The target is a DNA-binding transcriptional regulator of the ArsR family from Alphaproteobacteria; the sequence may be one domain of it.

Target sequence: MNIQELEKNSENAANFLKLLASGPRLLILCQLVEGEQNVGTLAERTGLRMTTVSQHMALMRAQSVVSTRRDGTTIYYSLASPIVEEVLAVLHKGFCE

Starting binder sequence, a minibinder: SNNHNMLSDEQVERIQDDAREFAKDTADLDTRVVYRAALDMHGGSEDAADVFMEAYLEAVAAQ

Every structure and every binding outcome described here is computed by a structure prediction model, and none has been measured in an assay.

The first design makes the replacements T26L+D28E+V33I in the starting binder, which serves as the reference. It is strongly disfavored by the calculation, and the reference stands. In the reference, binder T26 and D28 lie in the loop after helix 1, T26 making only light contact with target R25, H56 and L59, and D28 only light contact with target K18. V33, in helix 2, packs against target Q63. The model does not settle on a placement for the altered binder, so its new contacts are unknown. One possible cost is the greasy leucine set beside charged R25, but the three replacements cannot be separated.

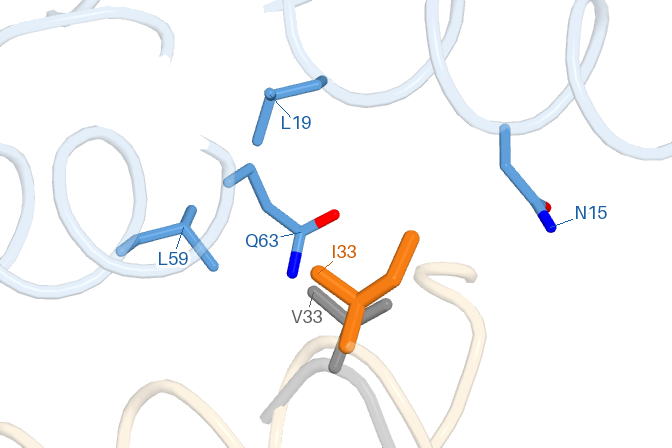
Close-up of V33I with target residues N15, L19, L59 and Q63; the old side chain is gray, the new one orange and the target blue. The close-ups each come from a single predicted structure, whose polar contacts are dashed; some don't hold up in repeat predictions, and the text doesn't count them.

The second design, R36E+D40S, is predicted to bind about as well as the reference, which is kept. Both positions are in binder helix 2. R36 only brushes target A62 and Q63, whereas E36 forms a hydrogen bond to Q63. D40 packs on target A58 and forms a salt bridge with target R61; S40 keeps only a light touch on A58. Elsewhere, binder D25 trades its hydrogen bond to target S22 for a backbone hydrogen bond to target R25. Gains and losses may roughly cancel, since uncharged serine cannot pair with R61 while E36 adds a polar contact.

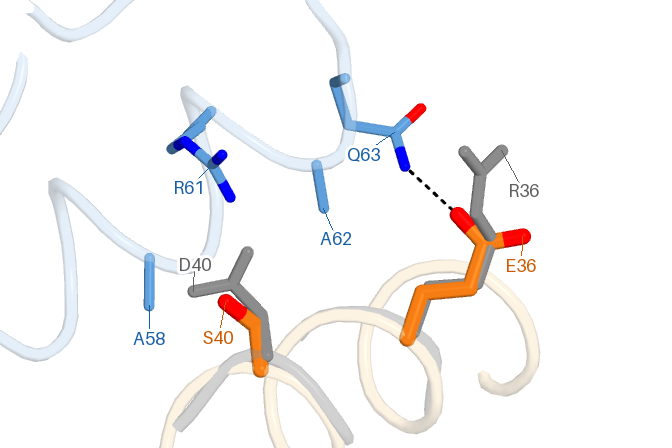
Close-up of R36E and D40S with target residues A58, R61, A62 and Q63.

In the third design the replacements are D18Q+D25R, and the complex is predicted to be strongly destabilized. The reference is unchanged. Both residues belong to binder helix 1. D18 makes a backbone hydrogen bond to target Q55. D25 does more: it hydrogen-bonds to target S22, packs on P24 and H56, and forms a salt bridge with R25. No reliable arrangement is predicted for the new side chains. Arginine at position 25 would probably repel target R25, as both are positively charged, although D18Q may also contribute.

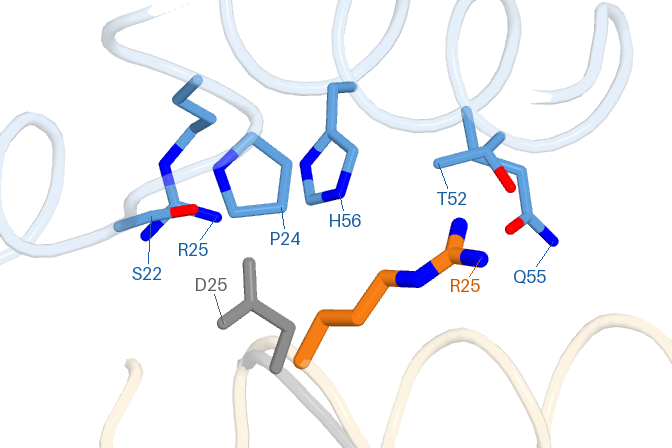
Close-up of D25R, laid onto the earlier design's pose, with target residues S22, P24, R25, T52, Q55 and H56.

D18N+F22S+A37F is the fourth design, and the calculation strongly disfavors it, leaving the reference in place. In helix 1 of the binder, D18 supplies the backbone hydrogen bond to target Q55, and F22 packs on Q55 and L59. A37, in helix 2, packs on L59 from the other side of the binder's loop. The predicted pose of the new design is too uncertain to read contacts from. Phenylalanine is much larger than alanine and may crowd position 37, but the loss cannot be assigned to any one of the three.

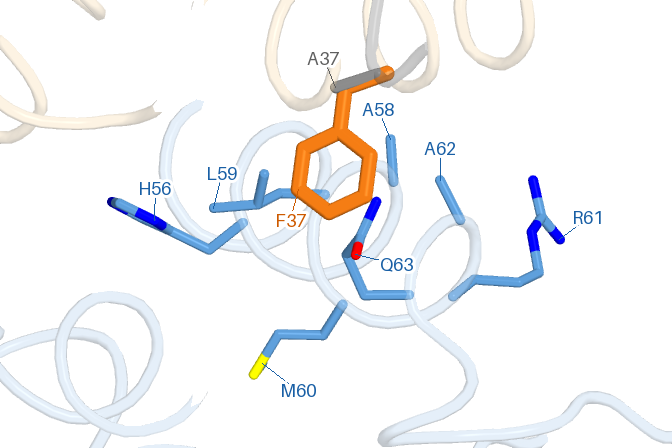
Close-up of A37F, laid onto the earlier design's pose, with target residues H56, A58, L59, M60, R61, A62 and Q63.

The fifth design carries D18A+D25N+A37G and is predicted to bind much worse than the reference, which remains. The positions are the two helix 1 residues that reach target Q55 and target S22, P24, R25 and H56, together with the helix 2 alanine packed on L59. Again the model gives no dependable pose. Asparagine is close to aspartate in size but has no charge, so loss of the salt bridge between D25 and target R25 is a reasonable suspect. D18A and A37G are present too, and their shares are unknown.

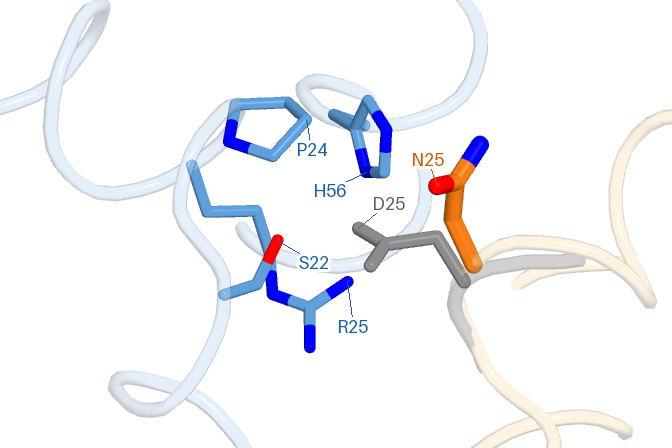
Close-up of D25N with target residues S22, P24, R25 and H56.

D25E, a single replacement, makes the sixth design. It is predicted to bind worse than the reference, which is retained. D25 sits near the end of binder helix 1, where it joins a salt bridge to target R25 with a hydrogen bond to S22 and packing on P24 and H56. Where E25 would go is not resolved with confidence. Glutamate keeps the negative charge but is longer, so the result suggests that charge alone is not enough here and that length matters as well.

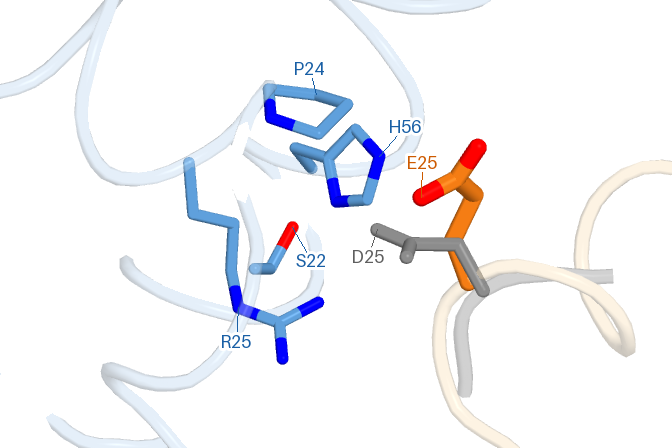
Close-up of D25E with target residues S22, P24, R25 and H56.

The seventh design combines T26L+D40W+M41I, and the complex is predicted to be strongly destabilized; the reference does not change. In the reference, loop residue T26 lightly touches target R25, H56 and L59. In binder helix 2, D40 packs on A58 and pairs with R61, and its neighbor M41 packs on Q55 and A58. The contacts of the new side chains cannot be read with any certainty. Tryptophan is both bulky and uncharged, which probably suits a place beside R61 poorly, yet T26L and M41I could be equally at fault.

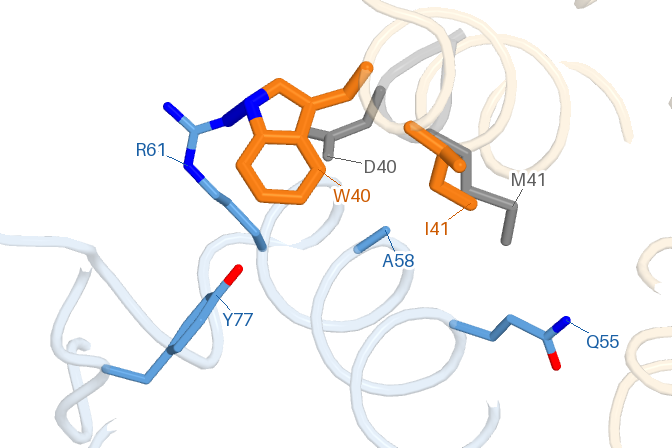
Close-up of D40W and M41I with target residues Q55, A58, R61 and Y77.

With D18E+F22W+D28E, the eighth design is strongly disfavored by the calculation, and the reference is kept. D18 and F22 are both on binder helix 1, the first giving a backbone hydrogen bond to target Q55 and the second packing on Q55 and L59. D28, in the loop, has slight contact with target K18. The model does not commit to a position for the altered binder. D18E and D28E preserve negative charge, so the added bulk of tryptophan at position 22 may be the harder change to absorb, though nothing here isolates it.

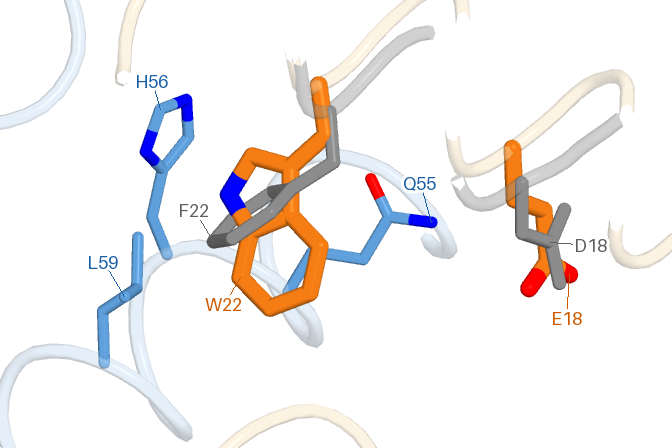
Close-up of D18E and F22W with target residues Q55, H56 and L59.

The ninth design tests D25S alone and is predicted to bind worse than the reference, which stays as it is. The aspartate being replaced holds target R25 through a salt bridge, hydrogen-bonds to S22 and packs on P24 and H56. The new serine has no trustworthy placement. Serine can still hydrogen-bond, but it is smaller and neutral, so it cannot restore the charge pairing with R25; that is the likeliest reason for the loss.

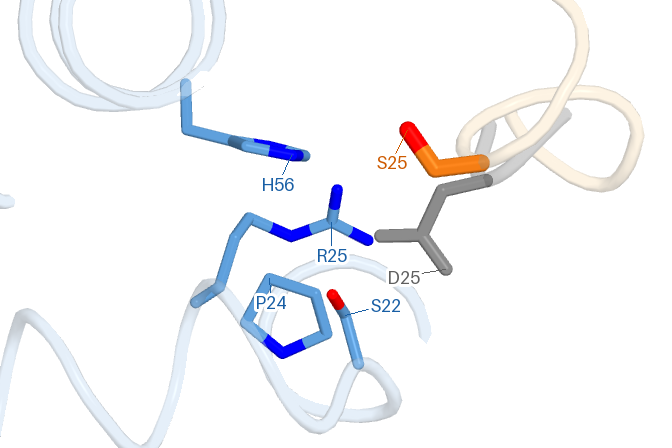
Close-up of D25S with target residues S22, P24, R25 and H56.

The tenth design has the one replacement D40E. It is predicted to bind better than the reference and becomes the new reference, so E40 is carried forward. The position is in binder helix 2, facing target A58 and R61. The contacts are of the same kind before and after: packing on A58 and a salt bridge with R61. They do not explain the gain by themselves. Glutamate has the same charge as aspartate on a longer side chain, and that extra reach may suit R61.

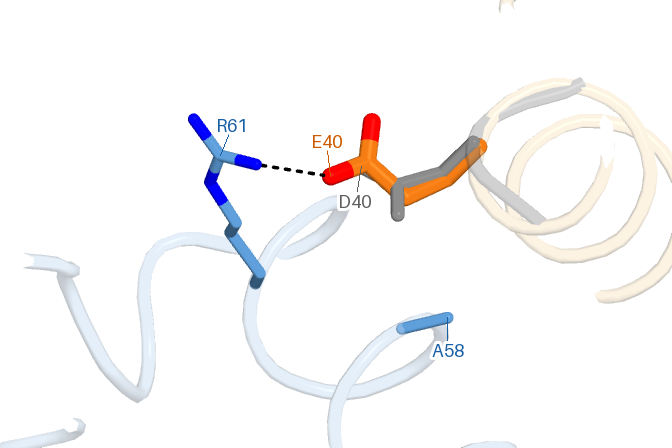
Close-up of D40E with target residues A58 and R61.

Q16R+T26S, the eleventh design, is favored by the calculation over the reference. Both replacements are kept, and R16 and S26 join E40 in the new reference. Position 16, in helix 1, has no steady contact with the target as either glutamine or arginine. In the loop, T26 only grazes target R25, H56 and L59, while S26 forms a hydrogen bond to R25. That new polar contact offers a plausible reason for the gain, but the two replacements were made together, and a contribution from R16 cannot be excluded.

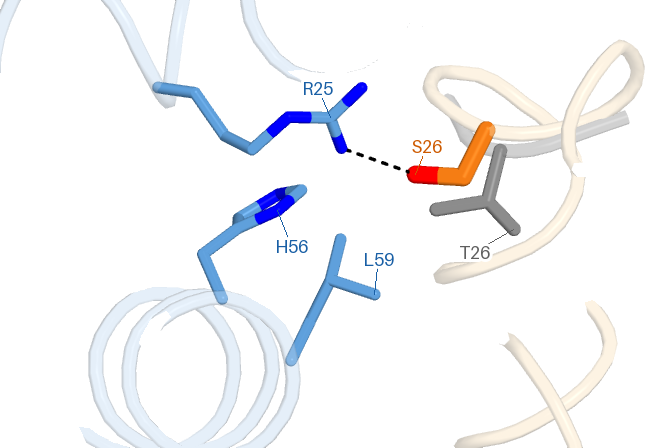
Close-up of T26S with target residues R25, H56 and L59.

V33A is the only replacement in the twelfth design, and it is predicted to bind much worse, so the reference is unchanged. V33 lies early in binder helix 2 and packs on target Q63. A33 is left with faint contact to Q63 and L59. Alanine is nonpolar like valine but smaller, and it probably fills too little of the space beside Q63.

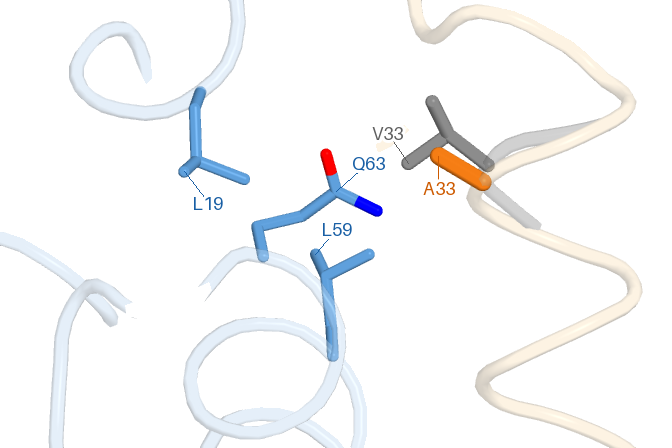
Close-up of V33A with target residues L19, L59 and Q63.

The thirteenth design, L29I+A37S, is predicted to be strongly destabilized as a complex, and the reference stands. L29, in the binder's loop, packs on target K18, L19 and L59; I29 keeps K18 and L59 but loses L19. At position 37 in helix 2, alanine packs on L59, while serine packs on A58. Changes spread further. Binder D18 gives up its backbone hydrogen bond to Q55 and forms a salt bridge with target R49, binder R14 comes near that same R49 with like charge, D25 packs on S22, and E40 loses its packing on A58 and R61. The branched shape of isoleucine may fit less well than leucine, but the two replacements are not separated.

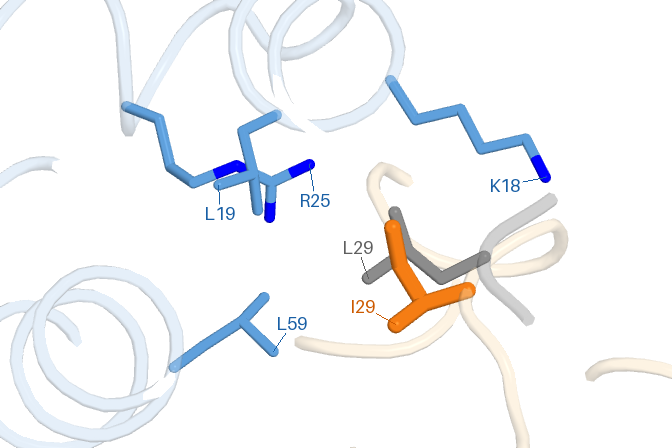
Close-up of L29I with target residues K18, L19, R25 and L59.

In the fourteenth design, T31P, the predicted binding is about the same as that of the reference, which is retained. Position 31 is at the start of binder helix 2 and has no steady contact with the target as threonine or as proline. The one change at the interface is elsewhere: binder R36 gains a hydrogen bond to the backbone of target A62. This extra contact brings no clear predicted benefit, and the contacts do not say why.

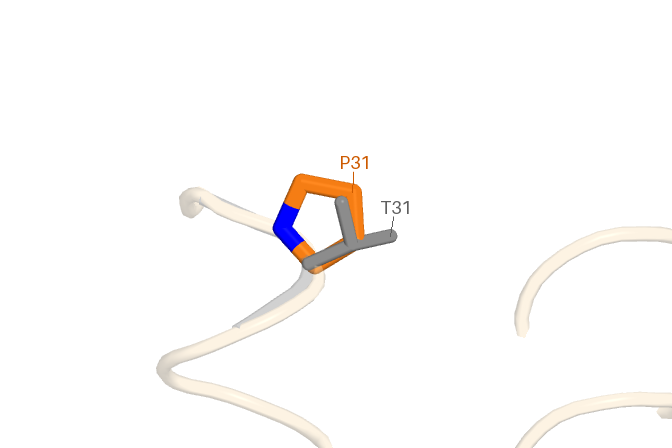
Close-up of T31P, with no target residue close enough to be drawn.

The fifteenth design replaces the carried-forward glutamate, E40Q, and is strongly disfavored by the calculation; the reference keeps E40. That glutamate packs on target A58 and R61 and forms a salt bridge with R61. Q40 retains only the packing on A58. Glutamine is nearly the same size as glutamate but neutral, so the missing charge opposite R61 is the likely cause.

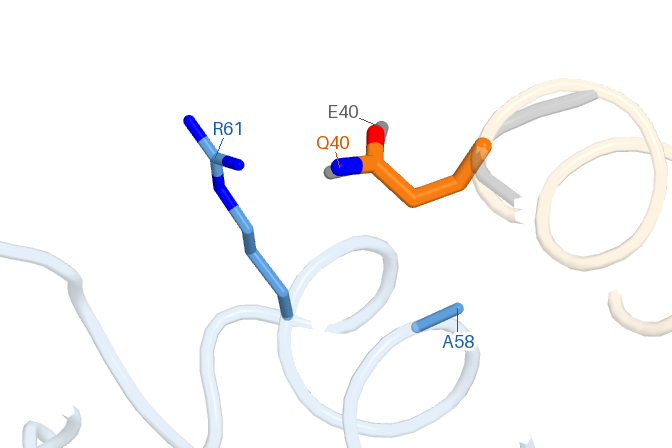
Close-up of E40Q with target residues A58 and R61.

L29Y, made alone, gives the sixteenth design. Its complex is predicted to be strongly destabilized, and the reference remains. L29 is the loop residue that packs on target K18, L19 and L59. The model offers no firm position for the tyrosine. Its ring is bulkier than leucine's side chain and carries a polar hydroxyl, so it may not fit where leucine does.

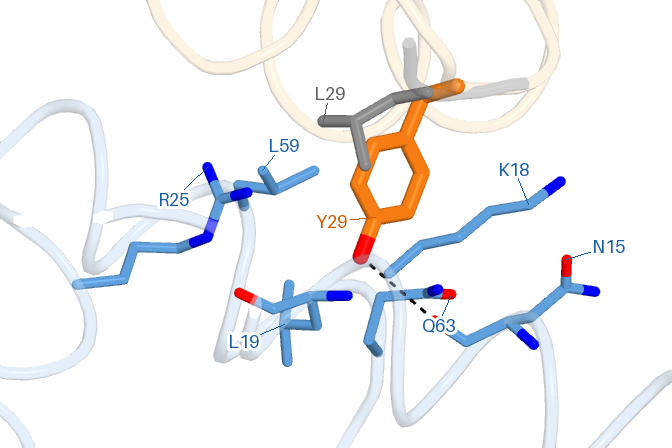
Close-up of L29Y with target residues N15, K18, L19, R25, L59 and Q63.

The seventeenth design brings together A19N+F22D+D28Y and is predicted to bind far worse than the reference, which does not change. A19 and F22 are in binder helix 1: A19 lightly touches target Q55, and F22 packs on Q55 and L59. D28, in the loop, is lightly in contact with K18. The new contacts remain undetermined. A charged aspartate facing nonpolar L59 is a probable liability, but A19N and D28Y may add to it.

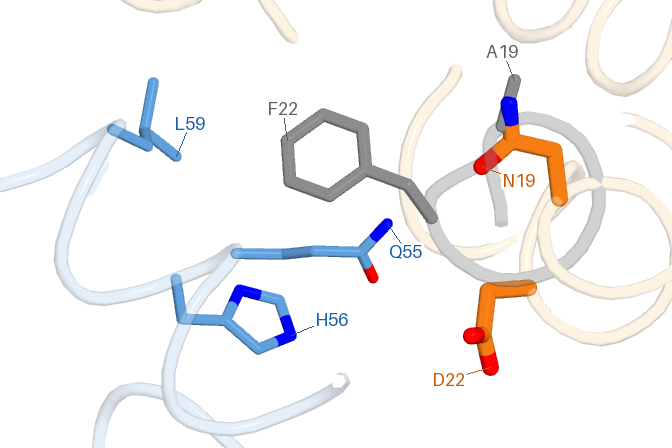
Close-up of A19N and F22D, laid onto the earlier design's pose, with target residues Q55, H56 and L59.

D18G+F22L+A37G makes up the eighteenth design. It is strongly favored by the calculation, and G18, L22 and G37 are all carried into the new reference. G18 keeps the hydrogen bond to target Q55, which comes from the backbone and so does not need the aspartate side chain. L22 touches R25, Q55, H56 and L59 only lightly, where F22 packed on Q55 and L59. G37 likewise has light contact with A58, L59 and A62. Elsewhere, binder E21 gains a hydrogen bond to target T52 and packs on it, D25 hydrogen-bonds to S22, and L29 no longer packs on L19. The smaller side chains may let the binder settle closer to the target, but the share of each replacement is unknown.

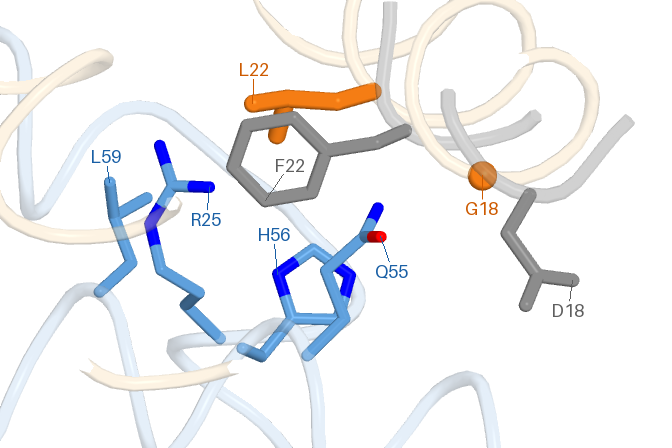
Close-up of D18G and F22L with target residues R25, Q55, H56 and L59.

The nineteenth design, D25L+D28Y+G37L, is predicted to bind much worse, and the reference is kept. D25 hydrogen-bonds to target S22, packs on P24 and forms a salt bridge with R25; D28 brushes K18; G37 lies lightly against A58, L59 and A62. No convincing pose emerges for the replacements. Leucine at position 25 can neither pair with R25 nor hydrogen-bond through its side chain, a likely part of the loss, although the other two replacements may matter too.

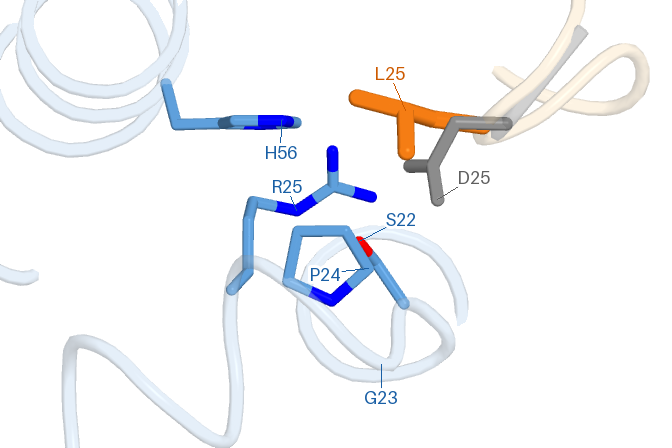
Close-up of D25L, laid onto the earlier design's pose, with target residues S22, G23, P24, R25 and H56.

The overall best is therefore the eighteenth design, which differs from the starting binder by Q16R, D18G, F22L, T26S, A37G and D40E and is predicted to bind far better than it. Final binder sequence: SNNHNMLSDEQVERIRDGARELAKDSADLDTRVVYRGALEMHGGSEDAADVFMEAYLEAVAAQ

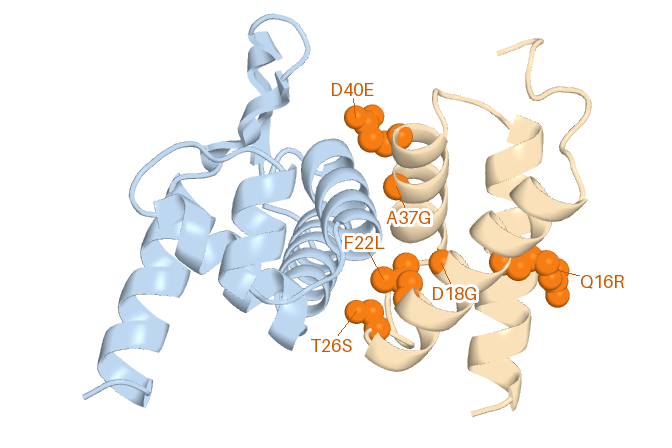
The whole final complex, with the target in pale blue, the binder in pale orange and the side chains that differ from the start as orange spheres.

For this target, the predictions favor negative charge on the binder opposite two target arginines. Position 25 is best left as aspartate, facing R25, S22 and P24: glutamate and serine are each predicted to be worse alone, and asparagine, arginine and leucine appear only in disfavored combinations. Position 40 favors glutamate, facing R61 and A58. Neutral glutamine is strongly disfavored there, although serine was tolerated in place of the original aspartate when R36E came with it.

The nonpolar contacts call for a close fit. Position 33 favors valine, beside Q63, since alanine is too little. Position 29 favors leucine, against K18 and L59; tyrosine is strongly disfavored, and isoleucine did poorly alongside A37S. Leucine at 22 and glycine at 18 and 37 belong to the best combination, but their separate effects are untested, and glycine at 37 also appears in a disfavored design with D25N. At 37, phenylalanine, leucine and serine occur only in disfavored combinations, so bulk there is a risk.

Serine at 26 is favored together with R16 and can hydrogen-bond to R25, whereas leucine there appears only in disfavored designs. The final model also has E21 on T52, D30 on N15, M41 on S54, Q55 and A58, and F52 on Q55. Of these, only M41 was varied, and only in combination, so keeping all four is the cautious choice. The predictions advise most clearly against losing the charge at 25, neutralizing E40, or trimming V33.